Mutating a nanobody against uroporphyrinogen-III C-methyltransferase

The nanobody covered a patch of uroporphyrinogen-III C-methyltransferase from Cytophagales made up of one face of a helix, the end of another helix, and a neighbouring strand and loops. The patch mixed hydrophobic side chains with charged ones. All structures and changes in binding described here were computed, and none was measured.

Target sequence: MTPTFHLIGAGPGDAELLTLKALRVLKESKVVLYDALVSQDILDFIPESVEKIYVGKRAGAHYLKQEETNALIVEMAFKYGSVTRLKGGDSFVFGRGQEEIEYAESFGIDSYVVPGISSSLAGPTLAGIPVTKRGVNESFWVVTATTCSGGLSKDLTHAAASSATIVVLMGVGKLELIAQLFSMYRNEDEPIALVQDASLPTQKVVIGTLKDIVERANERDVRPPAVIVIGEVVALGKESEIVAASSNSKMSV

Starting nanobody: DVQLVESGGGLVQAGGSLGLSCAASGTTGSAFSMGWYRQAPGKQREMVATSFSVGITNYADSAKGRFTISRDNAKNTVYLQMNSLKPEDTAVYYCNYFVLISRRSAEEYWGQGTQVTVSS

The two are predicted to dock like this:
Amino acid sequence: MTPTFHLIGAGPGDAELLTLKALRVLKESKVVLYDALVSQDILDFIPESVEKIYVGKRAGAHYLKQEETNALIVEMAFKYGSVTRLKGGDSFVFGRGQEEIEYAESFGIDSYVVPGISSSLAGPTLAGIPVTKRGVNESFWVVTATTCSGGLSKDLTHAAASSATIVVLMGVGKLELIAQLFSMYRNEDEPIALVQDASLPTQKVVIGTLKDIVERANERDVRPPAVIVIGEVVALGKESEIVAASSNSKMSV
Amino acid sequence: DVQLVESGGGLVQAGGSLGLSCAASGTTGSAFSMGWYRQAPGKQREMVATSFSVGITNYADSAKGRFTISRDNAKNTVYLQMNSLKPEDTAVYYCNYFVLISRRSAEEYWGQGTQVTVSS
Repeated sequence: MTPTFHLIGAGPGDAELLTLKALRVLKESKVVLYDALVSQDILDFIPESVEKIYVGKRAGAHYLKQEETNALIVEMAFKYGSVTRLKGGDSFVFGRGQEEIEYAESFGIDSYVVPGISSSLAGPTLAGIPVTKRGVNESFWVVTATTCSGGLSKDLTHAAASSATIVVLMGVGKLELIAQLFSMYRNEDEPIALVQDASLPTQKVVIGTLKDIVERANERDVRPPAVIVIGEVVALGKESEIVAASSNSKMSV
Repeated sequence: DVQLVESGGGLVQAGGSLGLSCAASGTTGSAFSMGWYRQAPGKQREMVATSFSVGITNYADSAKGRFTISRDNAKNTVYLQMNSLKPEDTAVYYCNYFVLISRRSAEEYWGQGTQVTVSS
């Protein structure tokens, strides 16, 4: 029997943002490999008879490098006949999912992909920020802040020079450099948002301008994982603390 | 020609401890999976613990907290430390190795089994 590999995007964290196809594949799984971005509520959909193996990093644990995860996928596929890899967000948006598929297929393993909702979309949406708006911008870009070597992405300069809404993934650690770069090409009053833990109960939305966002992020103790959104459309967004207070009074509106 | 030899089985009182080992000979490389299965009379063989080449271990629910799998790749040997043994742990224990022989195939090897009997 040819072994199979199922690569599933789990979405941003809320179990109700899991696709129906992802849910079906998870329930049919023999073994599931998952990372830190997969919530317990999602894991609870997986039958208890299914083996669940954590492959992510966490504080104090030097778990698997990507190459070791790739090897484990192959081993599990051969041992169990089928393996499911459950990744946060979408596995093809800066998720290295195509690399996992290439590696598995080099061993004769038939591979399948189920898309998930990337935080690049869920972050802005759940903060009330449309990534495009008629009359404001005609495009949006999703870029990473860092390269595989750890340096700043070369595409950020091009993005800063554009009129697009820019969604930056993995950028909170370089927020000051990003704000400085964008200030060279855009107005320092350009709106910018940080969306931490999109779709989770711990979601935090911080909105400011390129001028003051670093100070605001420090005041609110913004931590990874967080998505950065830059553009005029951000002015439509709602801060988490202010929105939470407004949500409690929504029943009176 | 790969041969797997288990040792360490025997009779033990409930609450006691037992250590199993399984050594492989004749292999040209390390197995990517080394593990322990057991089969009680009239039951199907079931996984107890598995150690994967990348240092991940997996345990059956019945073994978690009581059993510890470890491996020595240099000796091509897998171990199972069994503590807090219960009568329901009574079974023949088999070691199991998987070895990649090419990029498109793996071979599975089984030991002869060693009896573990836990008296109440």

Residues are numbered sequentially along each chain, without an antibody numbering scheme. At the start, the nanobody's CDR2 lay against the target's Glu51, Leu64, Glu68, Leu72, Glu75 and Met76. CDR1 also touched Glu75, while CDR3 covered the target's Phe78, Lys79, Ser106 and Phe107. Each design added one mutation to the parent sequence, meaning the best sequence up to that point, and was compared with it.

The F98Y variant was predicted to bind far less well than the parent sequence. Phe98 in CDR3 had rested against the target's Lys79, but with tyrosine there the complex could not be modelled reliably. Tyrosine adds only a hydroxyl, so the site may have had little tolerance for extra length or polarity.

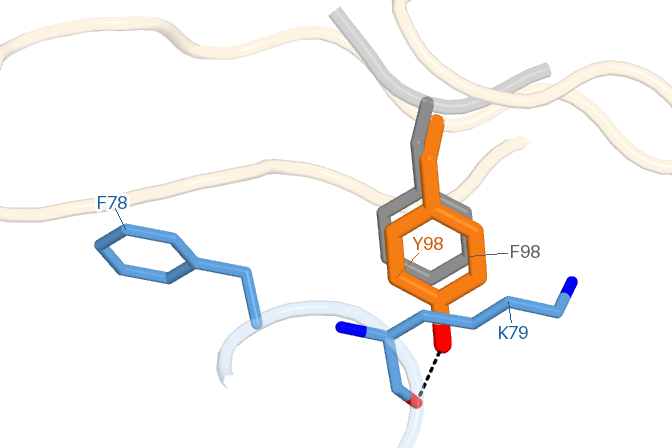
F98Y near the target's Phe78 and Lys79, with the old side chain in gray, the new one in orange and target residues in blue. In every panel, a dashed line is a polar contact in that particular model; the text goes by what most predictions agree on, which may be fewer bonds.

For F52K, the computed verdict was strongly detrimental. Phe52 in CDR2 had lain on the target's Leu72 and Met76, and the lysine variant had no dependable binding position. A flexible, charged chain was probably a poor substitute for a ring on these hydrophobic helix residues.

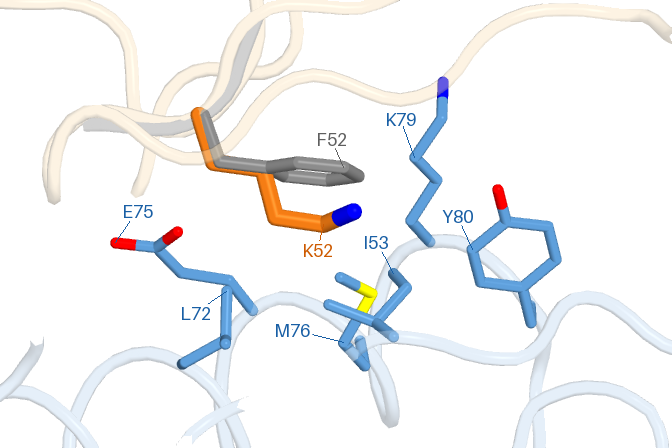
F52K laid onto the parent's pose, with the target's Ile53, Leu72, Glu75, Met76, Lys79 and Tyr80.

For predicted binding, I56L was detrimental. Ile56 in CDR2 had packed against the target's Leu64, whereas leucine only grazed it and the nearby Ile53, Tyr54, Val55 and Leu72. A new contact between the nanobody's Phe98 and the target's Phe78 did not compensate. The isomers branch at different carbons, which suggested that shape mattered here as well as hydrophobicity.

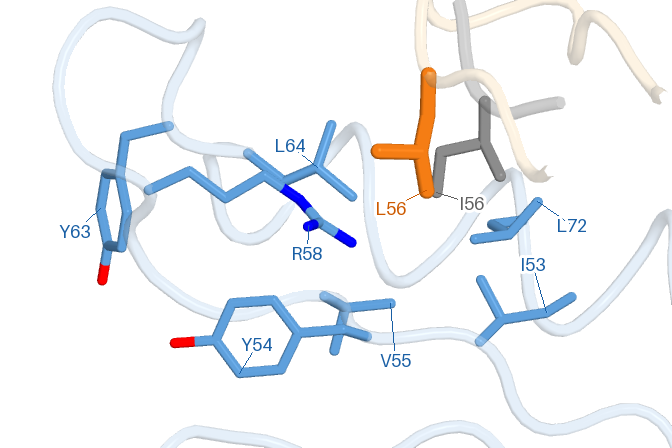
I56L among target residues including Ile53, Tyr54, Val55, Tyr63, Leu64 and Leu72.

The modelled outcome for S105G, relative to the parent sequence, was a loss. Serine and glycine at this CDR3 position each only brushed the target's Phe78. Elsewhere, the nanobody's Ser53 gained a backbone hydrogen bond to the target's Glu75 and its Leu100 reached Phe107, but its Arg103 lost a hydrogen bond to the backbone of the target's Ser106. Glycine may have made the loop too flexible to hold that arginine in place.

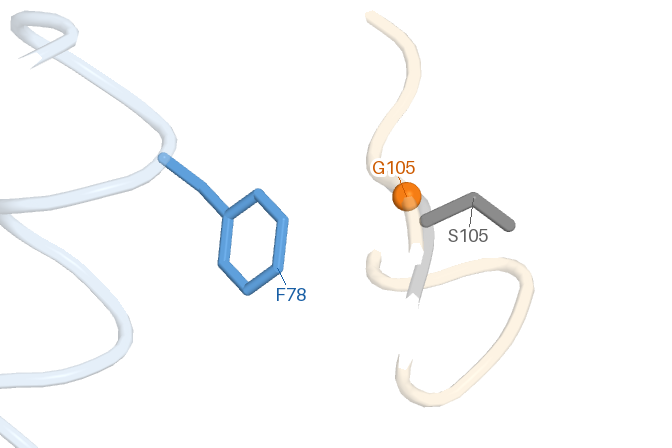
S105G beside the target's Phe78.

Introduced into the parent sequence, N58S was predicted to tighten binding. Asparagine and serine at this CDR2 position both hydrogen-bonded to the target's Glu51, so the contacts did not explain the gain, though the shorter donor may have fitted more easily. N58S was carried forward.

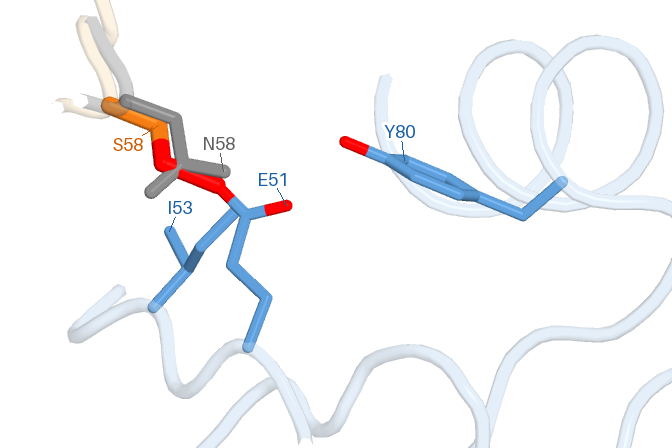
N58S with the target's Glu51, Ile53 and Tyr80.

The R103H variant underperformed the new parent sequence in predicted binding. Arg103 in CDR3 had hydrogen-bonded to the target's Ser106 and lain against Phe107, while histidine made no lasting contact. It was probably too short to reach this helix end.

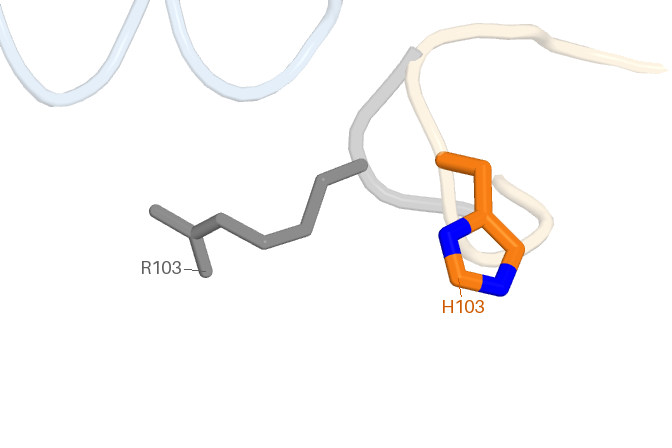
R103H with the old nanobody laid onto the new pose and no target residue close enough to be drawn.

F98Y was tried again, now with Ser58 present, and the computed verdict was detrimental. This time the complex could be modelled, and tyrosine sat against the target's Lys79 just as phenylalanine had. The contacts showed no cause, but the hydroxyl had now been unfavourable in both backgrounds.

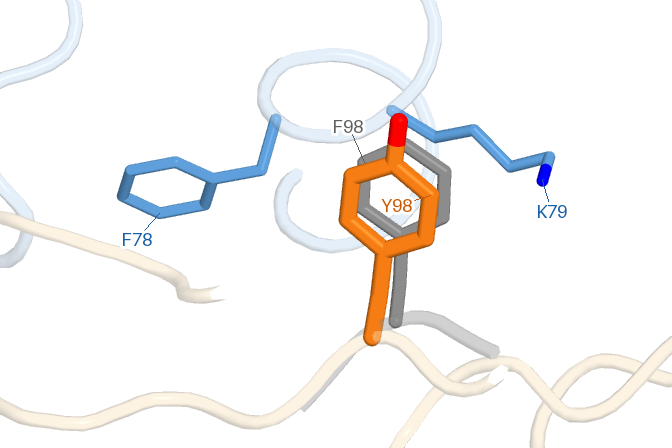
F98Y in the Ser58 background, beside the target's Phe78 and Lys79.

For modelled binding, S33R was severely detrimental. Ser33 in CDR1 had hydrogen-bonded to the target's Lys79, and with arginine no reliable complex emerged. A serine hydroxyl can accept a hydrogen bond from lysine, whereas arginine likely brought both crowding and charge repulsion.

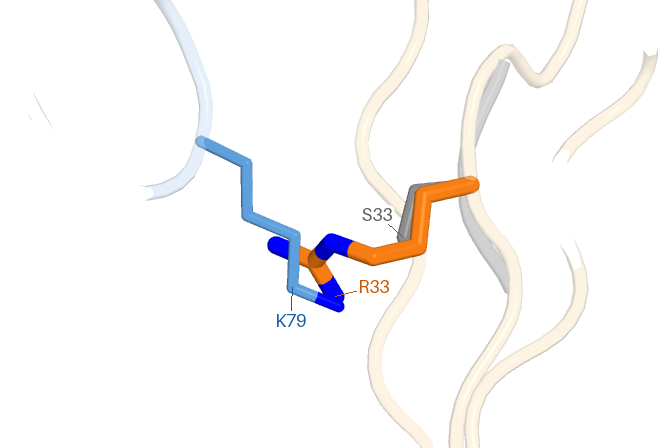
S33R laid onto the parent's pose, next to the target's Lys79.

The predicted outcome for S53R was a loss against the parent sequence. Ser53 in CDR2 had hydrogen-bonded to the target's Glu75, and arginine formed a salt bridge with the same residue. The charge pair apparently did not repay the cost of accommodating and immobilising a long side chain where a short one already reached.

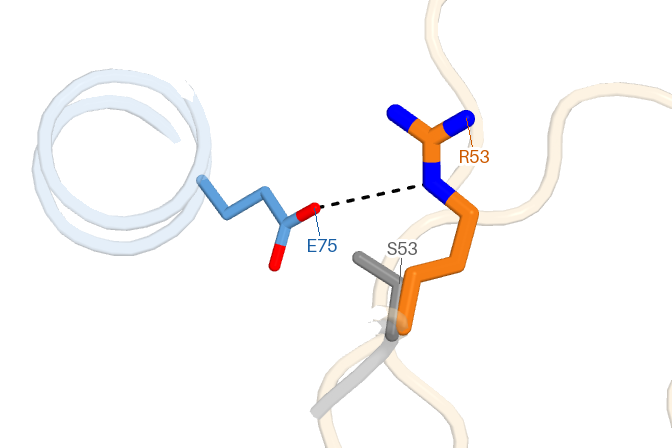
S53R beside the target's Glu75.

Built into the parent sequence, F32G was predicted to strengthen binding. Phe32 in CDR1 had packed against the target's Glu75 and Phe78, while glycine scarcely met Glu75. The nanobody's Ser33 exchanged its hydrogen bond to the target's Lys79 for a backbone hydrogen bond to Glu75. Its Asn96 picked up Lys79, and its Phe52 reached the target's Tyr80. Removing the ring may have let the surrounding residues settle more closely onto the helix. F32G joined N58S in the parent sequence.

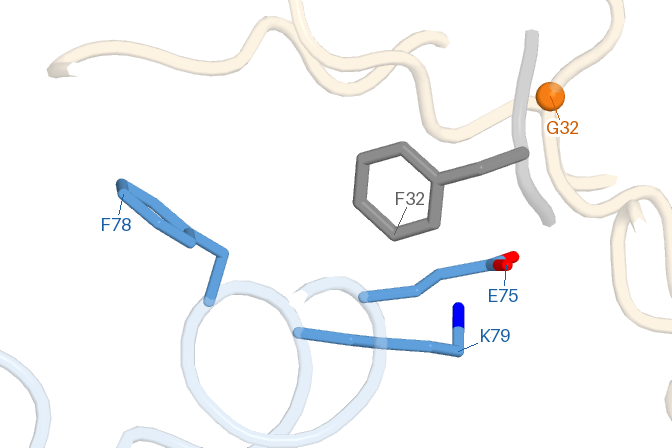
F32G with the target's Glu75, Phe78 and Lys79.

The N96R variant fell far below that parent sequence in predicted binding. Asn96, at the base of CDR3, had hydrogen-bonded to the target's Lys79, and the arginine variant could not be placed on the target with any certainty. As with S33R, a bulky cation had replaced a neutral partner of this lysine, probably clashing with it or repelling it.

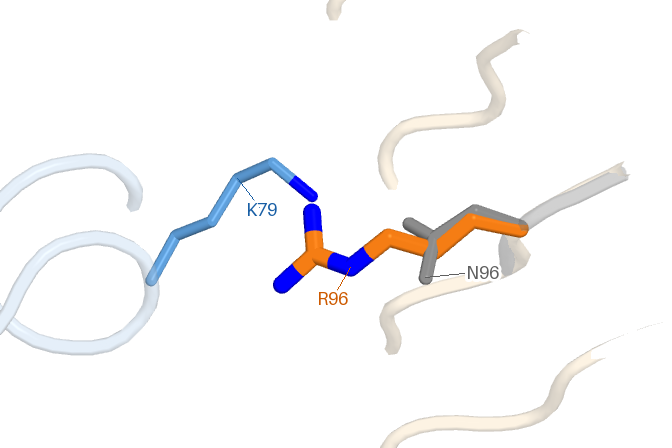
N96R laid onto the parent's pose, next to the target's Lys79.

On F52Y, the computed verdict was beneficial. Tyrosine kept the phenylalanine's packing against the target's Ile53, Leu72, Glu75, Met76, Lys79 and Tyr80, extended it to Glu51, and added hydrogen bonds to Glu51 and Tyr80. Elsewhere on the nanobody, Ser33 gained a further hydrogen bond to the target's Glu75, Phe98 came to rest on that glutamate, and Glu108 formed a salt bridge with the target's Lys79. Unlike lysine, tyrosine seemed to suit both the hydrophobic floor and the polar rim of this site. The mutation was kept.

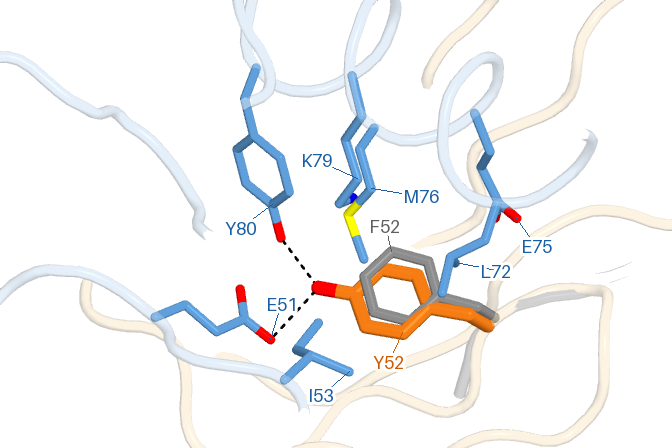
F52Y surrounded by the target's Glu51, Ile53, Leu72, Glu75, Met76, Lys79 and Tyr80.

For predicted binding, F98M was strongly detrimental. Methionine touched the target's Glu75, Phe78 and Lys79, as phenylalanine had, but the surroundings shifted. The nanobody's Ser33 gave up a hydrogen bond to the target's Glu75 and returned to Lys79, its Tyr52 stopped packing on Glu51, and its Arg103 let go of the Ser106 backbone. Together with F98Y, this suggested that the site needed a rigid, fully nonpolar ring.

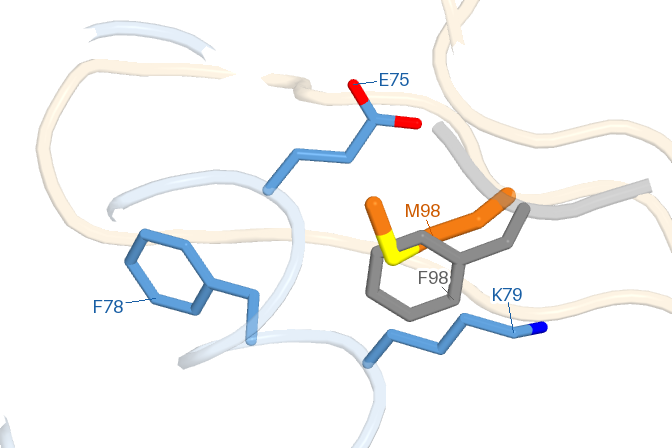
F98M against the target's Glu75, Phe78 and Lys79.

The modelled outcome for S105K, compared with the parent sequence, was a wash. Lysine, like serine, only skimmed the target's Phe78, and the loss of contact between the nanobody's Phe98 and the target's Glu75 had no evident cost. The side chain probably pointed mostly into solvent. Ser105 was retained.

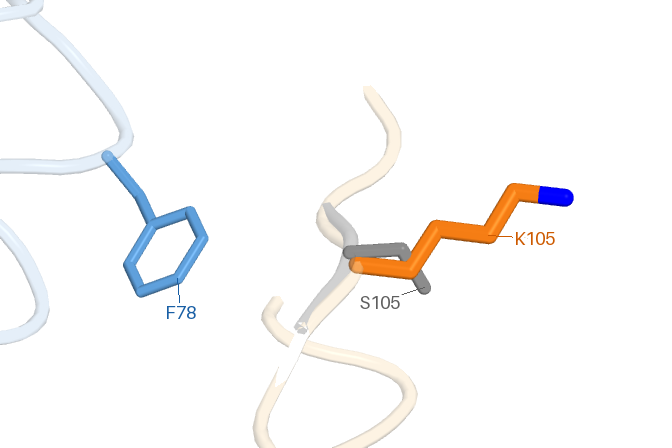
S105K beside the target's Phe78.

Placed in the parent sequence, R103Y was predicted to loosen binding. Tyrosine lay against the target's Ser106 and Phe107 but lacked arginine's hydrogen bonds to Ser106 and its backbone. The nanobody's Ser33 also lost a hydrogen bond to the target's Glu75. With R103H, this implied that the position needed both the reach and the hydrogen-bond donors of arginine.

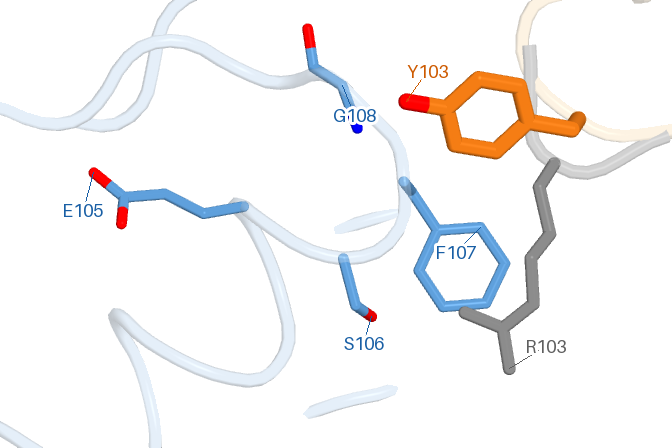
R103Y near the target's Glu105, Ser106, Phe107 and Gly108.

The S105T variant's predicted binding paralleled that of the parent sequence. Threonine was as marginal a contact for the target's Phe78 as serine, although the nanobody's Tyr52 no longer packed on the target's Glu51. Since lysine and threonine were both tolerated, the penalty for glycine more likely came from backbone flexibility. Ser105 again stayed.

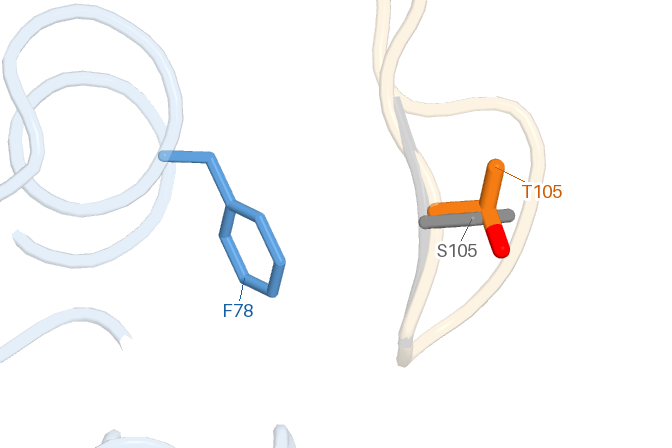
S105T beside the target's Phe78.

The best design overall was F32G/F52Y/N58S. It was predicted to bind far better than the starting nanobody, and its interface was modelled with confidence.

Final nanobody: DVQLVESGGGLVQAGGSLGLSCAASGTTGSAGSMGWYRQAPGKQREMVATSYSVGITSYADSAKGRFTISRDNAKNTVYLQMNSLKPEDTAVYYCNYFVLISRRSAEEYWGQGTQVTVSS

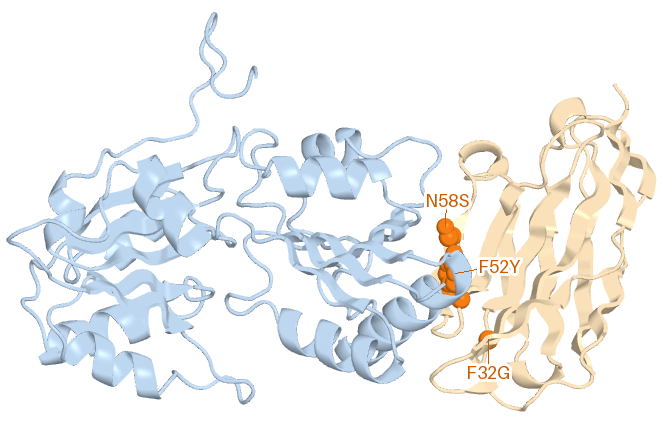
The whole final complex, with the target in pale blue, the nanobody in pale orange and the side chains that differ from the start as orange spheres.

The predictions favoured a binder anchored by aromatic rings on the target helix running through Leu72, Glu75, Phe78 and Lys79. Nanobody position 52 did best with tyrosine, whose hydroxyl found partners in the target's Glu51 and Tyr80, while position 98 did best with phenylalanine. At the edges of the interface, the nanobody's Ile56 suited the target's Leu64, and its Arg103 suited the helix end at Ser106 and Phe107.

Around the target's Glu51, Glu75 and Lys79, the predictions favoured small, neutral hydrogen-bonding side chains on the nanobody: serine at 33, 53 and 58 and asparagine at 96, with glycine preferred to phenylalanine at 32. They argued against arginine at 33 or 96 beside the target's Lys79, and even at 53, where it made a salt bridge. They also disfavoured lysine at 52, leucine at 56, tyrosine or methionine at 98, histidine or tyrosine at 103, and glycine at the otherwise tolerant position 105.